# Substitutions in a minibinder for a CHAT domain-containing protein

The target is a CHAT domain-containing protein from Pseudomonadota.

Target sequence: MFNGVRVFDTVLDGKNTRDMVSRNSADFWKPFCKSAGWNFNYERIHSLNDLKYFFSKKIKEDIIIFSGHGNENGFYFSNGDCLDKNTDTFIPEKNHGKVIIFSSCLIGNNECTSKALKAFFSAEALFSYRHLMSDRFCFLNESILLSSIEHKFNRGKNSFTENDFREFQTQTNFMKNMNEKHVKLHPMVMF

Starting binder sequence: GLEQQRAERIQMLFDLLFAINAAEEANSSRAEIKRLFDRFTEVAIEIVAVLKEIRRIDEELGS

Modelled complex:
Amino acid sequence: MFNGVRVFDTVLDGKNTRDMVSRNSADFWKPFCKSAGWNFNYERIHSLNDLKYFFSKKIKEDIIIFSGHGNENGFYFSNGDCLDKNTDTFIPEKNHGKVIIFSSCLIGNNECTSKALKAFFSAEALFSYRHLMSDRFCFLNESILLSSIEHKFNRGKNSFTENDFREFQTQTNFMKNMNEKHVKLHPMVMF
Amino acid sequence: GLEQQRAERIQMLFDLLFAINAAEEANSSRAEIKRLFDRFTEVAIEIVAVLKEIRRIDEELGS
Repeated sequence: MFNGVRVFDTVLDGKNTRDMVSRNSADFWKPFCKSAGWNFNYERIHSLNDLKYFFSKKIKEDIIIFSGHGNENGFYFSNGDCLDKNTDTFIPEKNHGKVIIFSSCLIGNNECTSKALKAFFSAEALFSYRHLMSDRFCFLNESILLSSIEHKFNRGKNSFTENDFREFQTQTNFMKNMNEKHVKLHPMVMF
Repeated sequence: GLEQQRAERIQMLFDLLFAINAAEEANSSRAEIKRLFDRFTEVAIEIVAVLKEIRRIDEELGS
């Protein structure tokens, strides 16, 4: 059963000076999840310690989206902390088996980084981007991905397979063309 | 058909992204940018709905 989405957003500092709408992922996810009839919670976080705090408690949502800055080495919090392959895990078993989506650039460019982050969360699946990405293209791509995951979960399947991901990529083939400055490949990778 | 509906919504989404970028470059009001972004969100919802309907029909034909 698909049990909703929790968004952890760490782009608060300095990114909202003149363009608040393009930087606030809640302005997309709240109306989208309401339309889809999904449970939705939104957390602004600033540090690895904030992440530890939230993951110390049972998170009821099946899907976790991280919105923030990423590069080939990891995911960055607004305070400058980095979640990367060297970060010691603190994720308790009650929060294992989640679907993790990094709504950020480049974490999928380095397979080693994404695999390390999958292990850090003990995730059922992890999704990340191989290229630089516009936030708004990420929102569209992720909303379609979540609809595909919901479809599988509502049919009594609690896993999203590589074949399911390929079908999703076919449905979102237009995403290859949205990254004009990059190789014409689908930007999202599944681990 | 549904494929044409998908193509139309994707084009609307591209047009809205262009308009948002232009509004940001012109330092348009927060209210104007928010209105454009709300419309972007509505179009994204519509695209997802079309894709769900395509998936539903494909399953019926494959059953």

All structures and effects on binding described here are computed rather than measured, so they may be mistaken.

## The middle of the binder's helices

Q: What does Ala44Val, in the binder's second helix, do to the starting design?

A: It is expected to help, and this candidate becomes the running best. Ala44 rests against only Phe28 of the target, whereas valine also reaches Phe32 and Leu140. Its extra methyl groups probably fill spare room among these hydrophobic side chains. The gain comes even though binder Lys52 loses a salt bridge to target Glu150 and binder Arg55 loses a hydrogen bond to target Gln171.

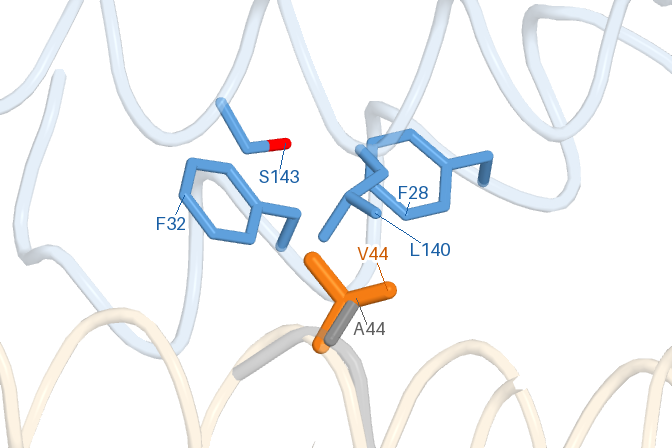
Ala44Val is shown with the old side chain in gray, the new one in orange, and target Phe28, Phe32, Leu140 and Ser143 in blue. The close-ups each come from a single predicted structure, whose polar contacts are dashed; the discussion ignores those that don't recur across predictions.

Q: With Val44 in place, how does Leu17Trp in the first helix fare?

A: Predicted binding stays about the same, so the substitution is not kept. Like leucine, tryptophan lies against target Arg136 and Phe137, and it adds a hydrogen bond to target Ser134. Meanwhile, binder Phe40 loses contact with target Phe28 and Phe139, which may offset whatever the larger ring provides.

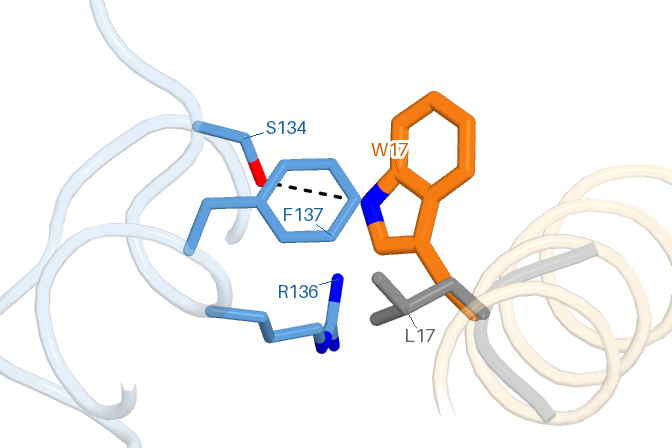
Leu17Trp is shown beside target Ser134, Arg136 and Phe137.

## The polar edges

Q: What follows from Arg55Asn, toward the end of the binder's second helix?

A: This substitution is expected to hurt, and Arg55 stays. In the running best, the arginine forms hydrogen bonds with target Ser147 and Ser148 and leans on His151. Asparagine trades these for a hydrogen bond to target Gln171. Elsewhere, binder Lys52 regains its salt bridge to target Glu150, while binder Ile20 slips away from target Arg136. The likely problem is that asparagine is too short to reach the arginine's partners.

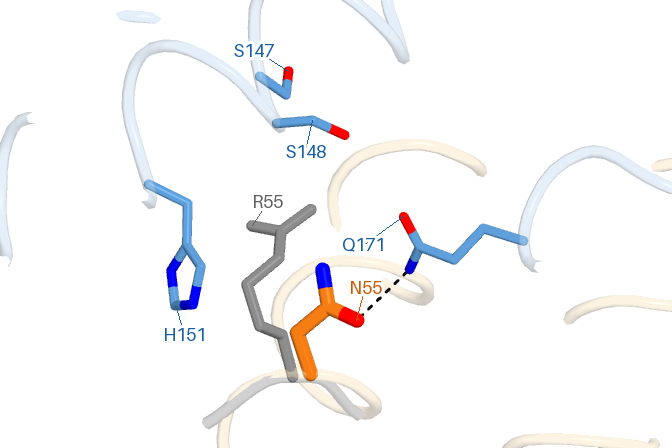
Arg55Asn appears with target Ser147, Ser148, His151 and Gln171.

Q: Does Ile20Ser, in the binder's first helix, make a difference?

A: Little difference is expected, and the running best stands. Isoleucine sits against target Arg136, which the smaller, polar serine only grazes. That contact appears to contribute little, since it can be nearly removed at no clear cost.

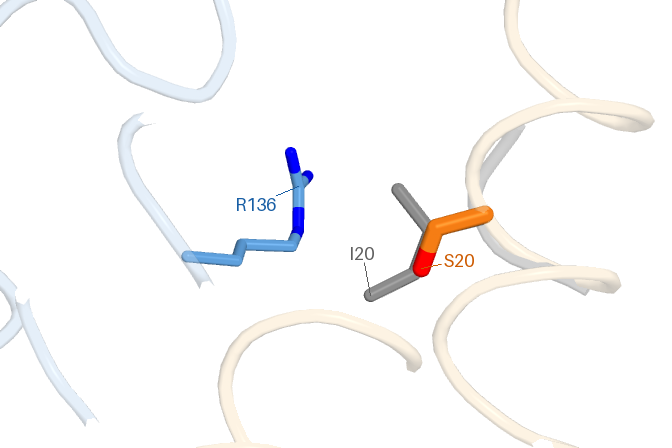
Ile20Ser is drawn next to target Arg136.

Q: What about Asn21Gln, at the next binder position?

A: The candidate is predicted to bind much like the running best and is set aside. Asn21 only brushes target Arg136, and glutamine, longer by a methylene group, finds no stable partner on the target. There seems to be little here for the swap to disturb.

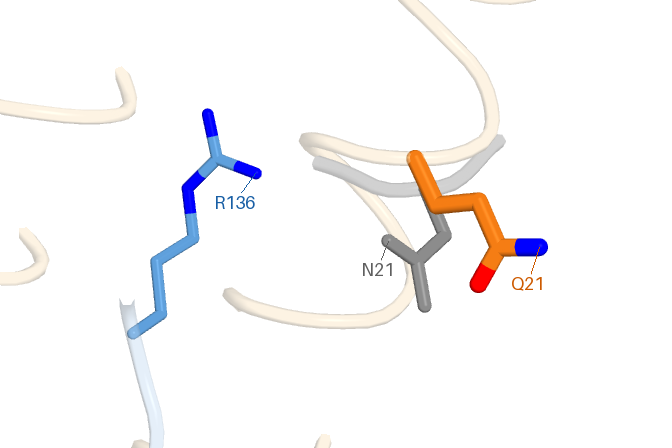
Asn21Gln is shown with target Arg136.

Q: How does Glu59Asp, near the binder's C-terminus, compare?

A: It is expected neither to help nor to hurt, so Glu59 remains. Either acid forms a hydrogen bond with target His151 and a salt bridge with target Arg155, suggesting that the carboxylate works at both lengths. Binder Arg55 also picks up packing against target Ser147 and Ser148 and a hydrogen bond to Gln171, without evident benefit.

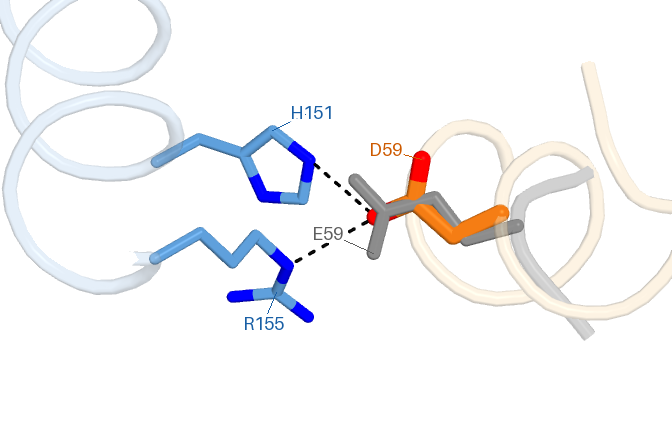
Glu59Asp appears beside target His151 and Arg155.

## Around target Arg136

Q: What is the effect of Leu17Asp in the binder's first helix?

A: The substitution is expected to help, and Asp17 joins Val44 in the running best. Leucine offers target Arg136 only a nonpolar surface, while aspartate forms a salt bridge with it and still touches target Phe137. Binder Asn21 now makes a hydrogen bond to the same arginine, and binder Phe14 reaches target Phe137. In exchange, binder Glu24 loses its salt bridge to Arg136, and binder Phe40 leaves target Phe28 and Phe139. Since tryptophan makes no clear difference here, a well-placed negative charge probably counts for more than bulk.

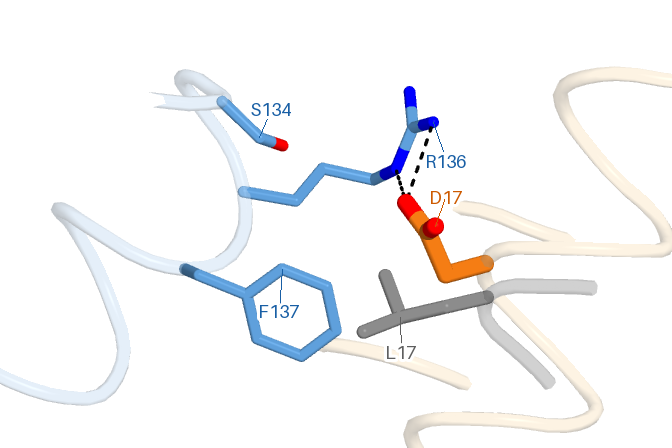
Leu17Asp is drawn with target Ser134, Arg136 and Phe137.

Q: With Asp17 carried forward, what does Ile20Leu do one turn along the helix?

A: No real change in binding is predicted, and Ile20 is retained. Both isomers lie against target Arg136, so the position of the branch seems unimportant. The salt bridge from binder Glu24 to that arginine returns, but the candidate is no further ahead for it.

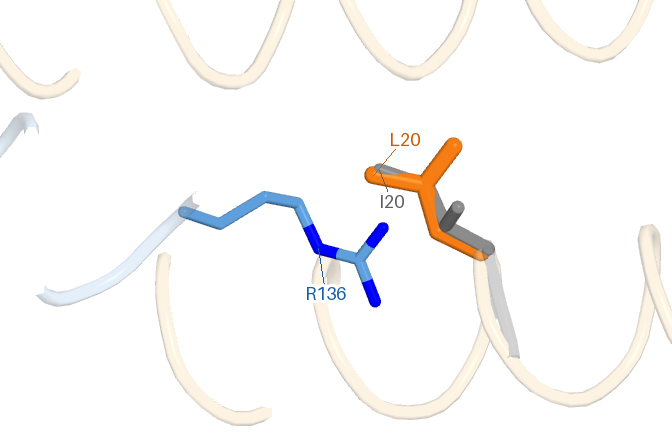
Ile20Leu is shown alongside target Arg136.

Q: How does Glu24Tyr, near the end of the binder's first helix, turn out?

A: Its expected effect is neutral, leaving the running best as it is. Glu24 now has only marginal contact with target Arg136, and tyrosine settles against target Arg18 instead. Binder Phe40 also gains contact with target Phe137. Position 24 may be too peripheral for the choice between an acid and a ring to matter much.

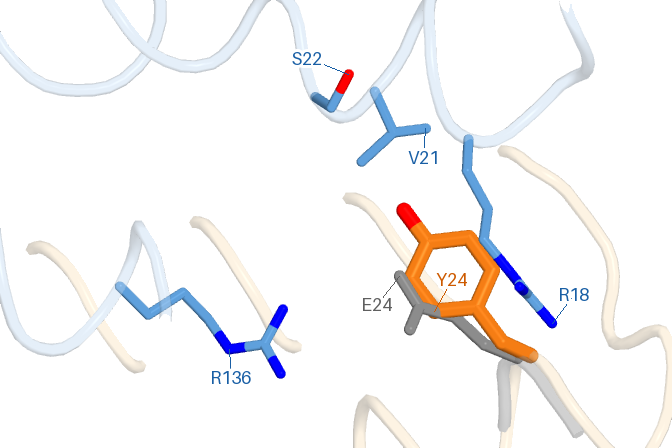
Glu24Tyr appears with target Arg18, Val21, Ser22 and Arg136.

## The hydrophobic face of the second helix

Q: What comes of Ile47Leu in the binder?

A: Leucine is expected to help, and the running best now carries Asp17, Val44 and Leu47. The contacts do not readily explain this. Isoleucine presses against target Leu140, whereas leucine only skims target Leu140, Ile144 and Phe174, although binder Phe40 does gain contact with target Phe137. One possibility is that leucine, which does not branch next to the backbone, sits more comfortably at this point in the helix.

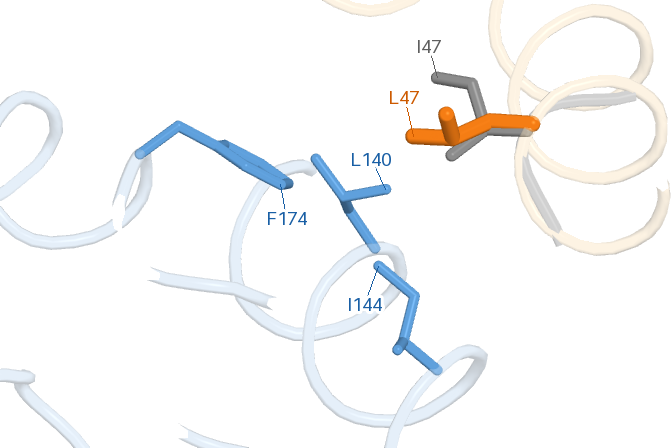
Ile47Leu is shown among target Leu140, Ile144 and Phe174.

Q: How does the binder respond to Ile45Thr on the same helix?

A: Modelled binding is essentially unchanged, and Ile45 stays. Isoleucine lies against target Phe32 and Ser35, which the smaller, more polar threonine hardly reaches. Binder Val48 gains contact with target Ile144 as binder Thr41 loses contact with target Pro31. These shifts may balance, or the packing at position 45 may simply matter little.

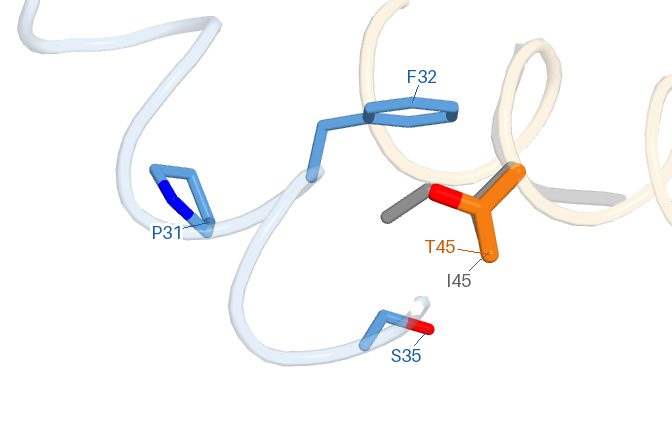
Ile45Thr is drawn beside target Pro31, Phe32 and Ser35.

Q: What happens when Leu47Phe places an aromatic ring on this face of the binder?

A: The prediction is about level with the running best, which keeps Leu47. Phenylalanine makes fuller contact with target Leu140, Ile144 and Phe174, all of which leucine only skims. More contact at this position therefore need not improve the design. Both residues lack isoleucine's branch next to the backbone, which fits the idea about helix geometry without proving it.

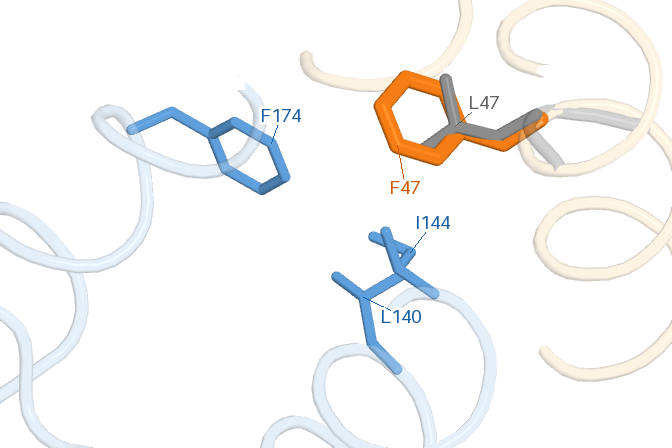
Leu47Phe appears among target Leu140, Ile144 and Phe174.

## Along the first helix

Q: What does Ile20Leu do now that the binder carries Leu47?

A: Once again it is expected to make little difference and is not adopted. Leucine takes over isoleucine's contact with target Arg136, and binder Glu24 recovers its salt bridge to that residue, while binder Phe40 loses touch with target Phe137. Together with the serine result, this suggests that position 20 is tolerant.

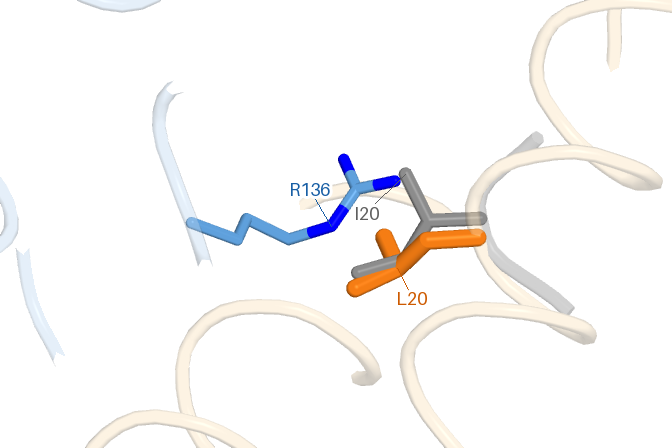
Ile20Leu is drawn with target Arg136.

Q: How does Arg6Lys, near the binder's N-terminus, fare?

A: Neither a gain nor a loss is expected, so Arg6 remains. Arginine donates a hydrogen bond to the backbone of target Gln171, while lysine keeps the positive charge but scarcely meets that residue. The bond seems dispensable, perhaps because water can readily replace it.

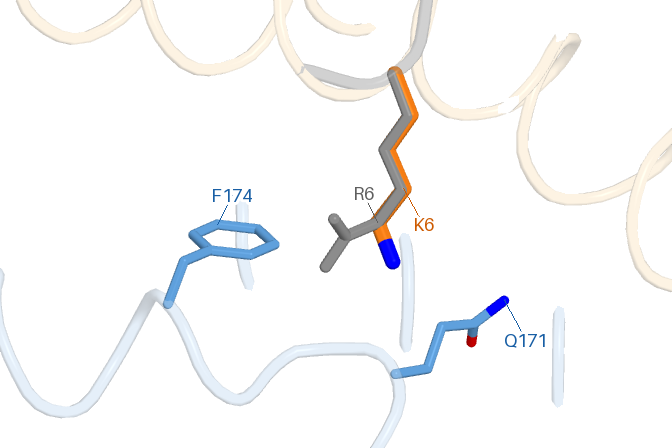
Arg6Lys is shown near target Gln171 and Phe174.

Q: What is the result of Asn21Asp, a turn away from binder Asp17?

A: Predicted binding holds about steady, and the running best keeps Asn21. The asparagine's hydrogen bond to target Arg136 becomes a salt bridge, and binder Phe40 loses its contact with target Phe137. With Asp17 already paired to that arginine, another negative charge may have little to add.

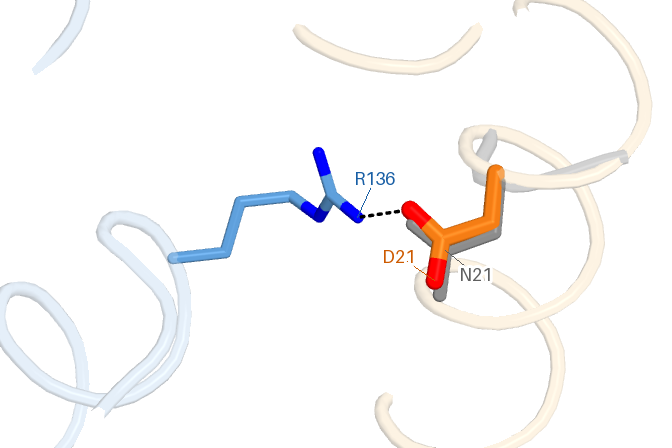
Asn21Asp appears next to target Arg136.

## The interface as a whole

The best design overall combines Leu17Asp, Ala44Val and Ile47Leu, and it is predicted to be a far better binder than the start, with a confidently modelled interface.

Its sequence is: GLEQQRAERIQMLFDLDFAINAAEEANSSRAEIKRLFDRFTEVVIELVAVLKEIRRIDEELGS

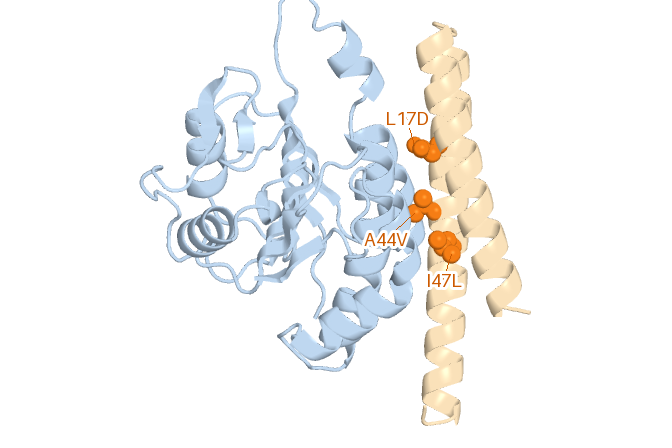
The whole complex is shown with the target in pale blue, the binder in pale orange, and the side chains that differ from the start as orange spheres.

The predictions favor a hydrophobic centre with charged partners on either side. In the second helix, they prefer valine to alanine at binder position 44, facing target Phe28, Phe32 and Leu140. At position 47 they prefer leucine to isoleucine, with phenylalanine doing about as well as leucine. Binder Ile10, Leu13, Phe14, Phe37, Phe40, Thr41, Val48 and Leu51 supply much of the remaining packing, though no candidate tests their importance.

Among the charged contacts, the predictions favor aspartate at binder position 17 to meet target Arg136, and the long arginine at position 55 near target His151. Either acid serves at position 59 opposite target Arg155. Binder positions 6, 20, 21, 24 and 45 tolerate the substitutions tried. The predictions argue against shortening Arg55 to asparagine, returning to Leu17, Ala44 or Ile47, and choosing a bulky ring or another acid merely because it adds contacts.